Designing a minibinder against a BrnT family toxin

The target is a bacterial BrnT family toxin: MANAVFADSAFTHGYREEDFYELLAGRYLKDRSRRGFEAVYELLGRNFAGDYLHIVYRVLPDARVRVFHMARMTDTQKRLYQKRLQR

The starting binder is: MTTLELMRRALEESRRLSAEELERVARELIERGRRDPSLSPEARRFLDRLERAVRSSAPAKPDWSEQFVYDSKRDHIEEAYLMVRDKEERARRR

This is the structural model for those sequences.
């Protein structure tokens, strides 16, 4: 489990630090995207309440994970998640 | 007001700004800095990093929310600010 820090923007959409760890405890999709000079990692998964979440982090130079986005999946993301992991 | 002070203020106000408005504010800061002959070398390096953050530029994917695009831009701008601040603090300790 990575050391994590959370940006203020991670909390502005109704989710908390525990939602990140709950998602990691279940089955999730992970994809790497490039954003300028750094890579970001997008997670699609569910918290224990069953919400469908899109969580995004990047890795800092000191190897910590910086989570900067936690929100509900878009409809497209939910369809991808359900196609690959649920059913 | 220094470029770093302006950037810190923009980050504090960004909770009220759309992703496009935050980018517009960042571009204005870059323009002002480019026209300011008195900037230190450190401030100029900050402007270069800020410009890369603003132009950070994976094409928007159809499945990305407006919330995520905003969060990504804000986080990259904040990261650029923090890296320059940390470098200045280390230089002062020497």
């Amino acid at each position: 489990m990575a050391n994590a820090v959370f940006a203020d923007s991670a909390f502005t959409h109704g989710y908390r630090e525990e939602d990140f760890y709950e998602l990691l405890a279940g089955r999730y999709l992970k994809d790497r995207s490039r954003r300028g000079f750094e890579a970001v990692y997008e997670l699609l998964g569910r918290n224990f309440a069953g919400d469908y979440l899109h969580i995004v982090y990047r890795v800092l130079p000191d190897a910590r994970v910086r989570v900067f986005h936690m929100a509900r999946m878009t409809d497209t993301q939910k369809r991808l998640y359900q196609k690959r992991l649920q059913r | 007001m220094t470029t770093l002070e302006l950037m810190r203020r923009a980050l504090e106000e960004s909770r009220r700004l759309s992703a496009e408005e935050l980018e517009r504010v960042a571009r204005e800061l870059i323009e002002r800095g480019r026209r300011d002959p008195s900037l230190s070398p450190e401030a100029r390096r900050f402007l270069d990093r800020l410009e890369r953050a603003v132009r950070s530029s994976a094409p928007a994917k159809p499945d990305w929310s407006e919330q995520f695009v905003y969060d990504s831009k804000r986080d990259h701008i904040e990261e650029a600010y923090l890296m320059v601040r940390d470098k200045e603090e280390r230089a002062r300790r020497r």

All structures and outcomes here are computed predictions, not laboratory measurements.

1. Binder loop residue D63 lies against target T76 and Q77 and makes backbone hydrogen bonds with T74 and Q77. Is the predicted effect of D to L at position 63 on affinity positive, negative, or null? Null, so the starting design remains the current lead. Leucine keeps the T76 and Q77 contacts but loses the T74 bond, which appears dispensable.

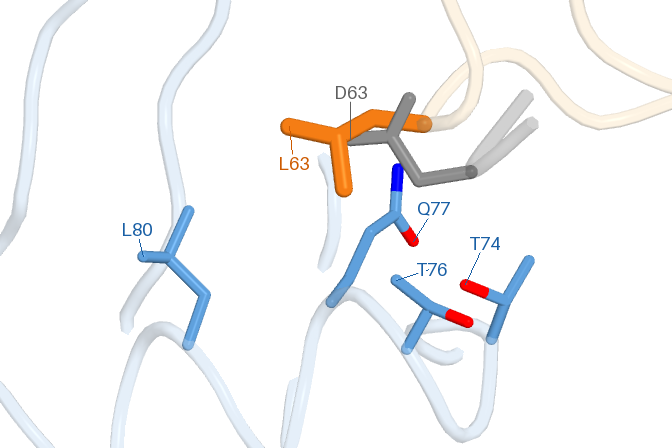
D to L at position 63, with the old side chain gray, the new one orange, and target T74, T76 and Q77 blue. These views use one predicted model apiece and draw its polar contacts as dashes; some don't hold up in repeat predictions, and the text doesn't count them.

2. On the binder's fourth helix, H76 grazes target R35 and E38, while E79 forms a salt bridge with target R58. Is a variant with H to D at position 76 and E to L at position 79 predicted to bind worse than the current lead? Yes, worse. No reliable bound structure emerges. Losing the salt bridge or placing an acid near target E38 could be responsible.

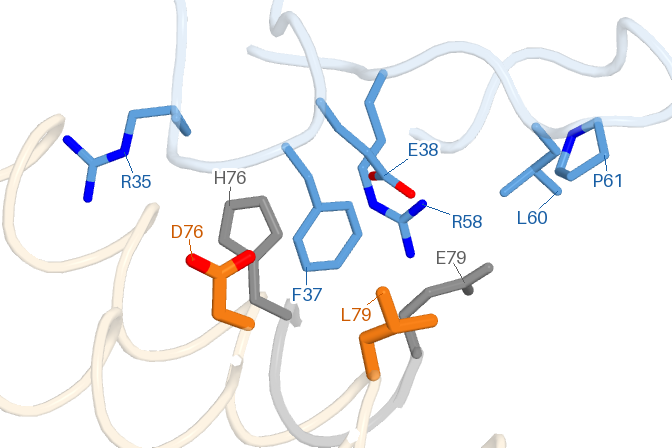
H to D at position 76 and E to L at position 79, overlaid near target R35, E38 and R58.

3. Binder D71 touches target S9 and hydrogen-bonds to H13 and H69, while binder E79 pairs with target R58. Do D to M at position 71 and E to Q at position 79 give better predicted affinity? No, poorer affinity. The binder's placement becomes uncertain. Methionine cannot reproduce aspartate's hydrogen bonds and glutamine has no charge, so either change could contribute.

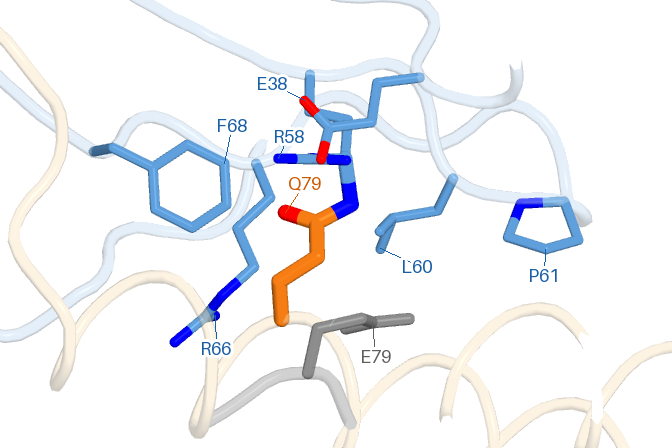
E to Q at position 79, near target R58 and R66.

4. Binder loop residue S57 only brushes target R35 and G36, whereas D71 bonds to target H13 and H69. What is the predicted effect on affinity of S to T at position 57 with D to Y at position 71? Negative. The complex is too uncertain to read. A bulky ring may fit poorly where a small acid meets two histidines, though neither change is tested alone.

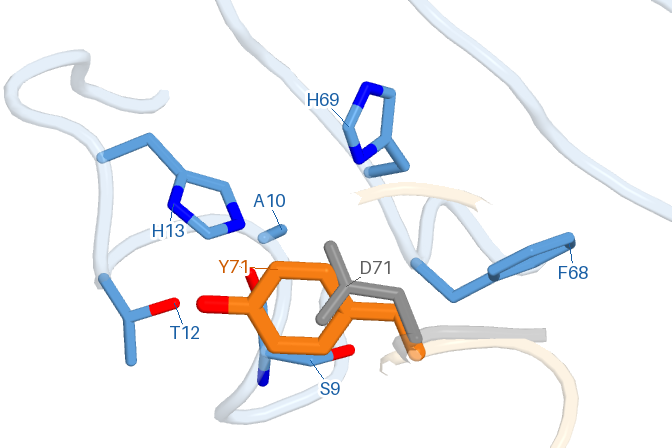
D to Y at position 71, overlaid near target S9, H13 and H69.

5. Binder F68, on the fourth helix, rests against target H54, V56, F68 and H69. Is the variant with F to V at position 68 predicted to bind worse? No, it is better, and becomes the current lead. Valine touches only H69, and two hydrogen bonds disappear elsewhere. However, binder W64 gains contact with target V40, binder D71 with target F68, and binder R74 forms a salt bridge with target D8. The smaller side chain may let its neighbors settle more favorably.

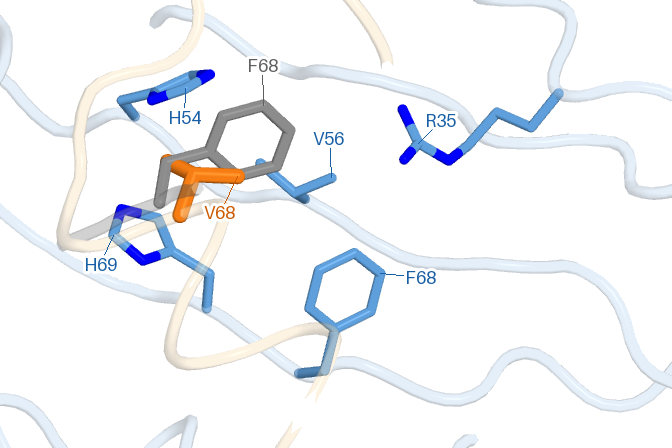
F to V at position 68, facing target H54, V56, F68 and H69.

6. Binder E79 still forms its salt bridge with target R58. Does E to D at position 79 give better predicted affinity than the current lead has? No, about equal affinity, so glutamate stays. Aspartate preserves the bridge and also touches target R66, suggesting that either length of acid can serve here.

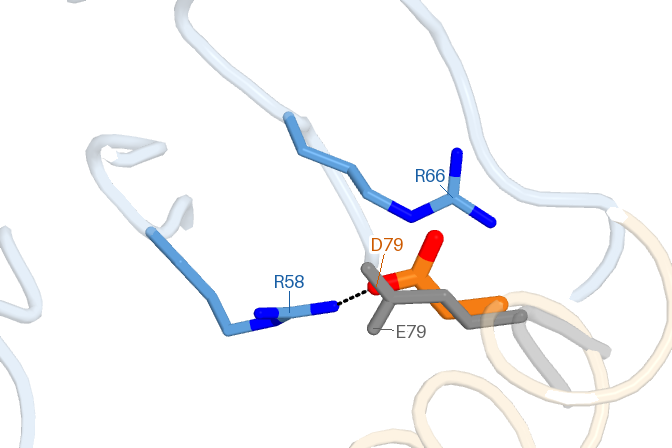
E to D at position 79, beside target R58 and R66.

7. Binder loop residue W64 lies against target V40 and hydrogen-bonds to E42. Is the predicted effect of W to G at position 64 on affinity positive, negative, or null? Strongly negative. The binder has no dependable placement. Glycine removes both the broad ring and its hydrogen-bond donor, probably costing an anchor, and may also loosen the loop.

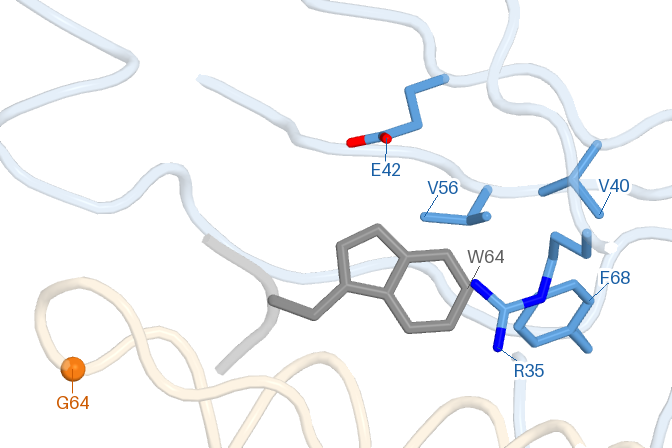
W to G at position 64, overlaid near target V40 and E42.

8. Binder loop residue A60 scarcely reaches target R35, and binder V68 touches target H69. Is a variant with A to W at position 60 and V to I at position 68 expected to bind worse? Yes, worse. Its contacts cannot be assigned reliably. Both changes add bulk, so crowding at either site is plausible.

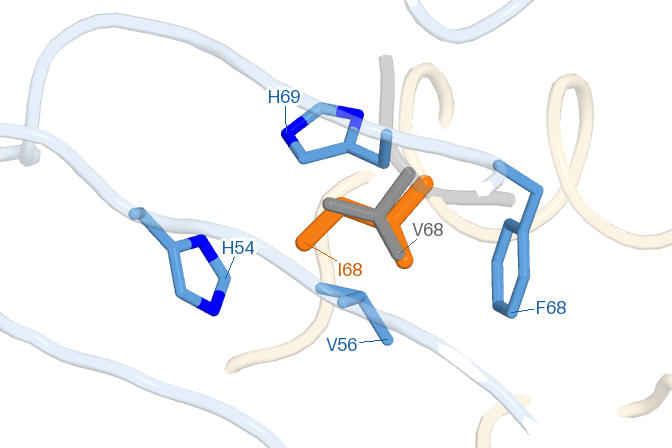
V to I at position 68, near target H54, V56 and H69.

9. R15, on the binder's first helix, has no consistent target contact, while Q67, on the fourth, leans on target H13. Do R to T at position 15 and Q to H at position 67 improve predicted affinity? No, it is far poorer. No trustworthy complex results. A rigid ring may sit badly against H13, but the change at 15 cannot be excluded.

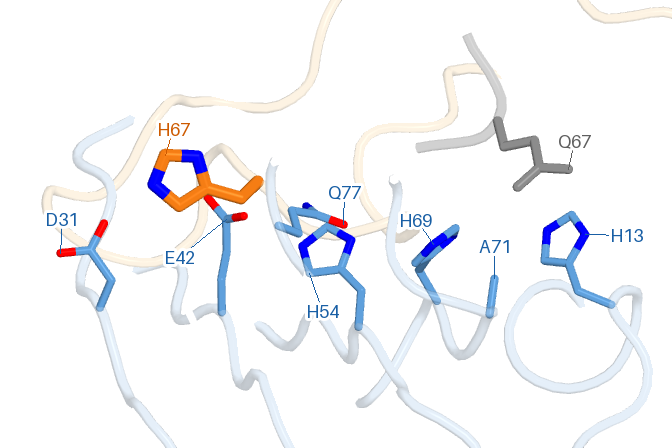
Q to H at position 67, overlaid near target H13 and H69.

10. Binder Q67 touches target H13, and binder E79 pairs with target R58. How do Q to E at position 67 and E to M at position 79 affect predicted affinity? The effect is strongly positive, and both enter the current lead. Glutamate stays against H13, methionine lies along target R58 and R66, and binder S72 and H76 gain hydrogen bonds to R58. An acid may suit the histidine, and methionine the arginines' hydrocarbon stems, but their shares of the gain are unknown.

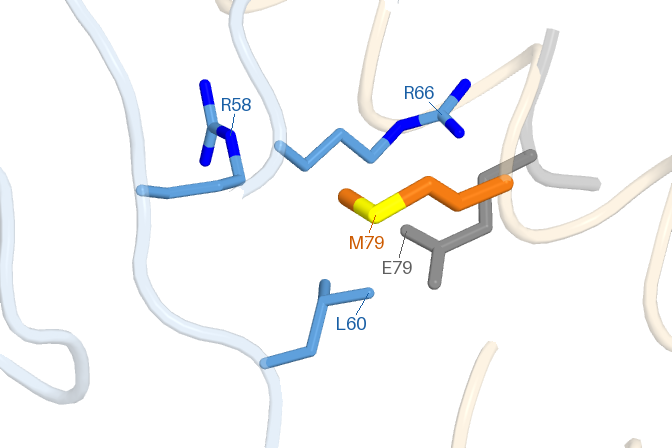
E to M at position 79, beside target R58, L60 and R66.

11. Binder loop residue K61 forms salt bridges with target D31 and E42 and touches S33, while binder E67 meets target H13. Is a variant with K to A at position 61 and E to A at position 67 predicted to bind worse? Yes, far worse. Its bound arrangement is unresolved. Two charged interface side chains disappear together, and either loss could matter.

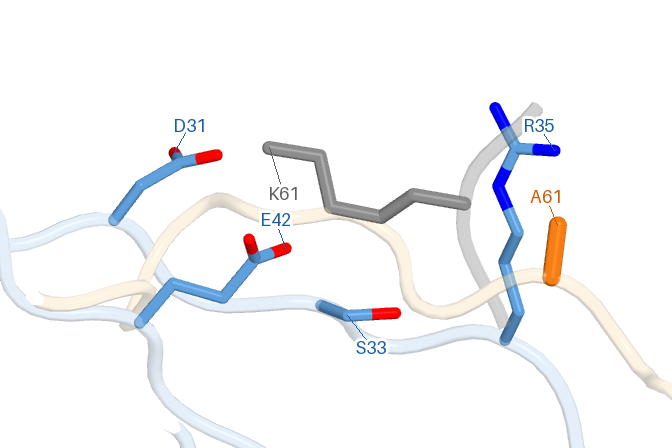
K to A at position 61, overlaid near target D31, S33 and E42.

12. In the current lead, E67 still rests on target H13. Does E to A at position 67 alone give better predicted affinity? No, far poorer affinity. Again the binder cannot be placed with confidence, even with K61 intact. Alanine probably lacks the reach and polarity needed beside H13, while the importance of binder K61 remains open.

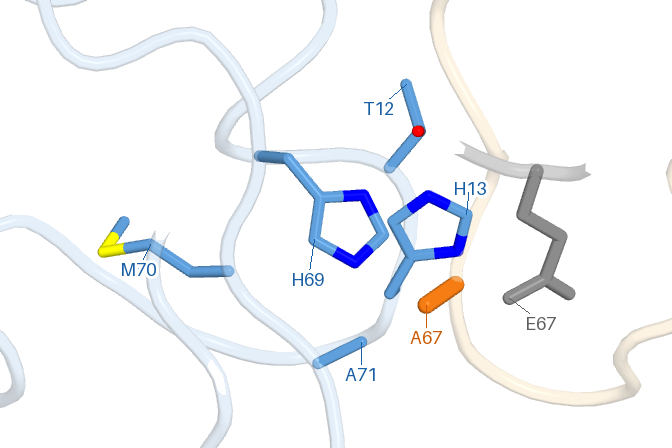
E to A at position 67, overlaid near target H13 and H69.

13. Binder Y70 sits on the fourth helix without a lasting target contact. Is the predicted effect of Y to R at position 70 on affinity positive, negative, or null? Positive, and arginine joins the current lead. It makes no lasting contact either, but target S9 gains a backbone hydrogen bond with binder D71 and a contact with binder R74. The benefit may be indirect, as the position's own contacts do not explain it.

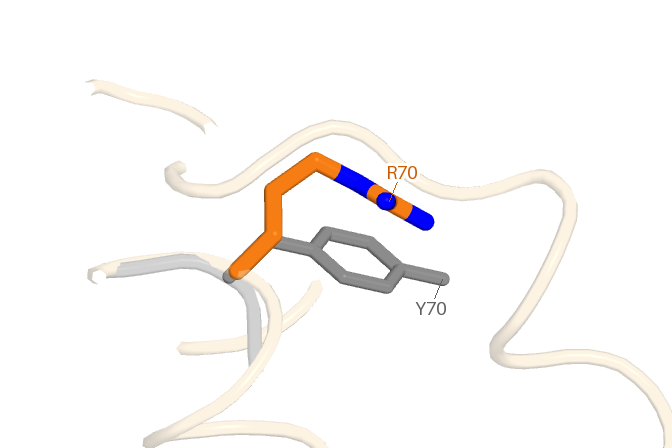
Y to R at position 70, with no target residue close enough to draw.

14. Binder A60 now skims target R34. Is the variant with A to V at position 60 predicted to bind worse than the current lead? No, they are comparable, and alanine stays. Valine rests against target R35, but this extra loop contact apparently adds little.

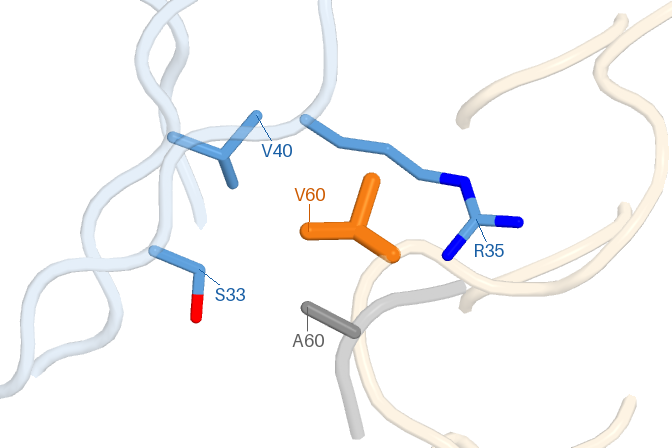
A to V at position 60, overlaid near target S33, R35 and V40.

15. Binder D75, on the fourth helix, forms salt bridges with target R58 and R66 and touches target A7 and F68. Does D to I at position 75 give better predicted affinity? No, far poorer affinity. No convincing bound structure remains. Isoleucine cannot balance the two arginines' positive charges, which likely explains the loss.

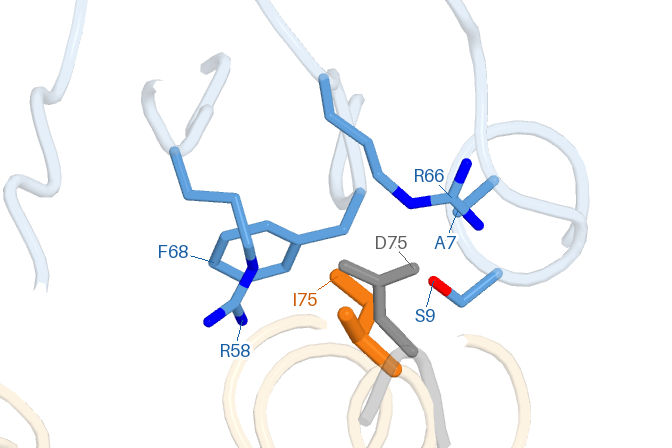
D to I at position 75, overlaid near target R58, R66 and F68.

16. R49, on the binder's third helix, makes only glancing contact with target P61. What is the predicted effect of R to E at position 49 on affinity? Null, so the current lead stands. Glutamate finds no regular partner on the target. Although the binder loses contacts with target F68 and S9 elsewhere, this position seems peripheral enough to tolerate reversed charge.

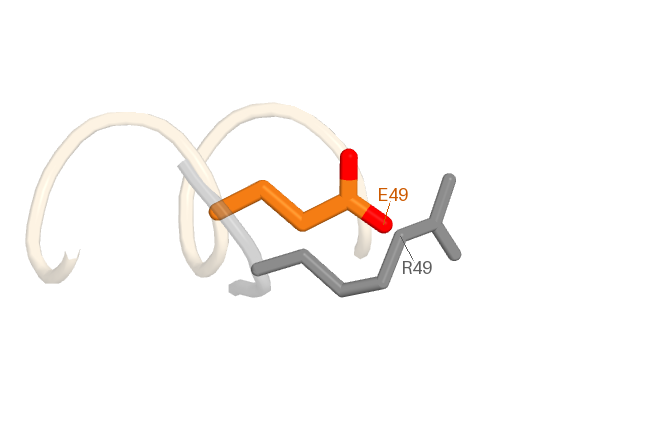
R to E at position 49, overlaid with no target residue near enough to show.

17. Binder R15 now forms a salt bridge with target D8, and S56, on the third helix, grazes target R34. Is a variant with R to V at position 15 and S to A at position 56 expected to bind worse? No, it is comparable, and neither change is kept. Alanine touches target F37 and makes a backbone hydrogen bond with R34. Meanwhile, target D8 loses its bridges to binder R15 and R74 and lies close to the like-charged binder E78. Gains and losses may cancel.

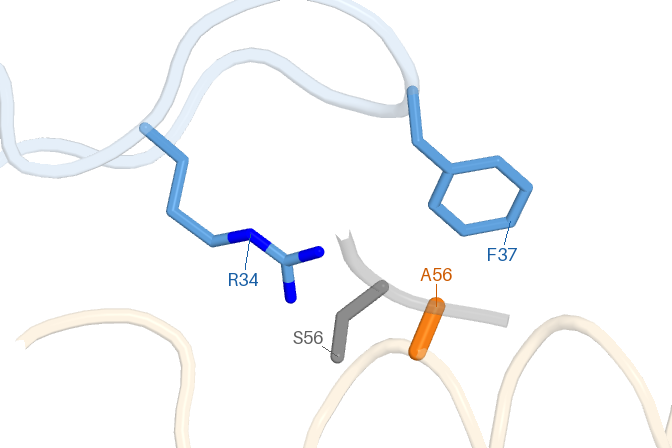
S to A at position 56, beside target R34 and F37.

18. Binder M79 lies along target R58 and R66, while D86, farther down the same helix, has no persistent target contact. Do M to Y at position 79 and D to A at position 86 improve predicted affinity? Yes, and both enter the current lead. Tyrosine rests on target L60 and R66, while alanine finds no steady partner. Binder E67 gains a hydrogen bond to target H13 and contact with H69. The ring may cover this patch better, though neither change is isolated.

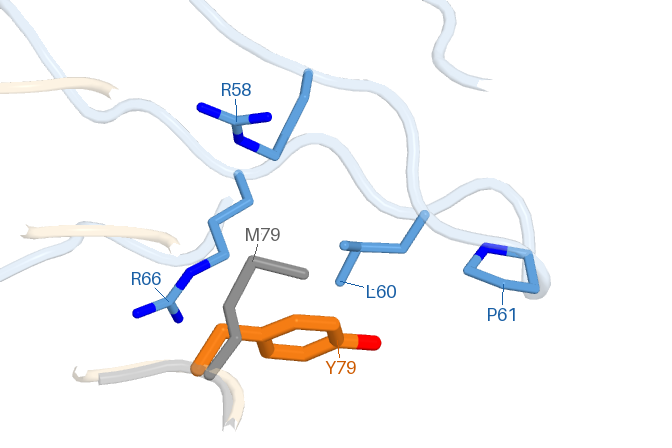
M to Y at position 79, among target R58, L60 and R66.

The best design carries E67, V68, R70, Y79 and A86, has a confidently modelled interface, and is predicted to bind far better than the start: MTTLELMRRALEESRRLSAEELERVARELIERGRRDPSLSPEARRFLDRLERAVRSSAPAKPDWSEEVVRDSKRDHIEYAYLMVRAKEERARRR

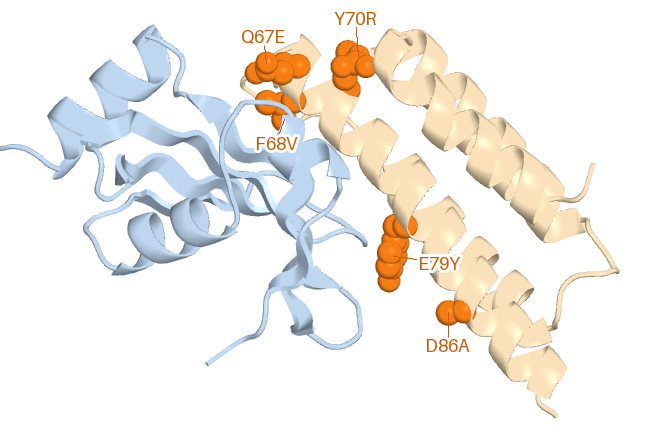
The final complex, with the target pale blue, the binder pale orange and side chains that differ from the start as orange spheres.

The predictions favor an interface carried by the binder's fourth helix and the preceding loop. They favor tryptophan at 64 against target V40 and E42, glutamate at 67 beside target H13, and aspartate at 75 paired with target R58 and R66. The single changes that strip away these features each sharply weaken predicted binding. Aspartate at 71, bonded to target H13 and H69, also looks worth keeping, though that evidence comes from paired changes.

At binder position 68, compact valine is preferred to phenylalanine despite touching less of the target. Position 79 need not form a salt bridge: the best variants put methionine or tyrosine there, each introduced with another change, although a pair including leucine fares worse. Arginine is favored over tyrosine at 70, while positions 49, 60 and 63 tolerate the single changes tried without benefit. The predictions argue against removing the ring at 64 or making 67 or 75 nonpolar, and suggest caution with added bulk at 68 and 71.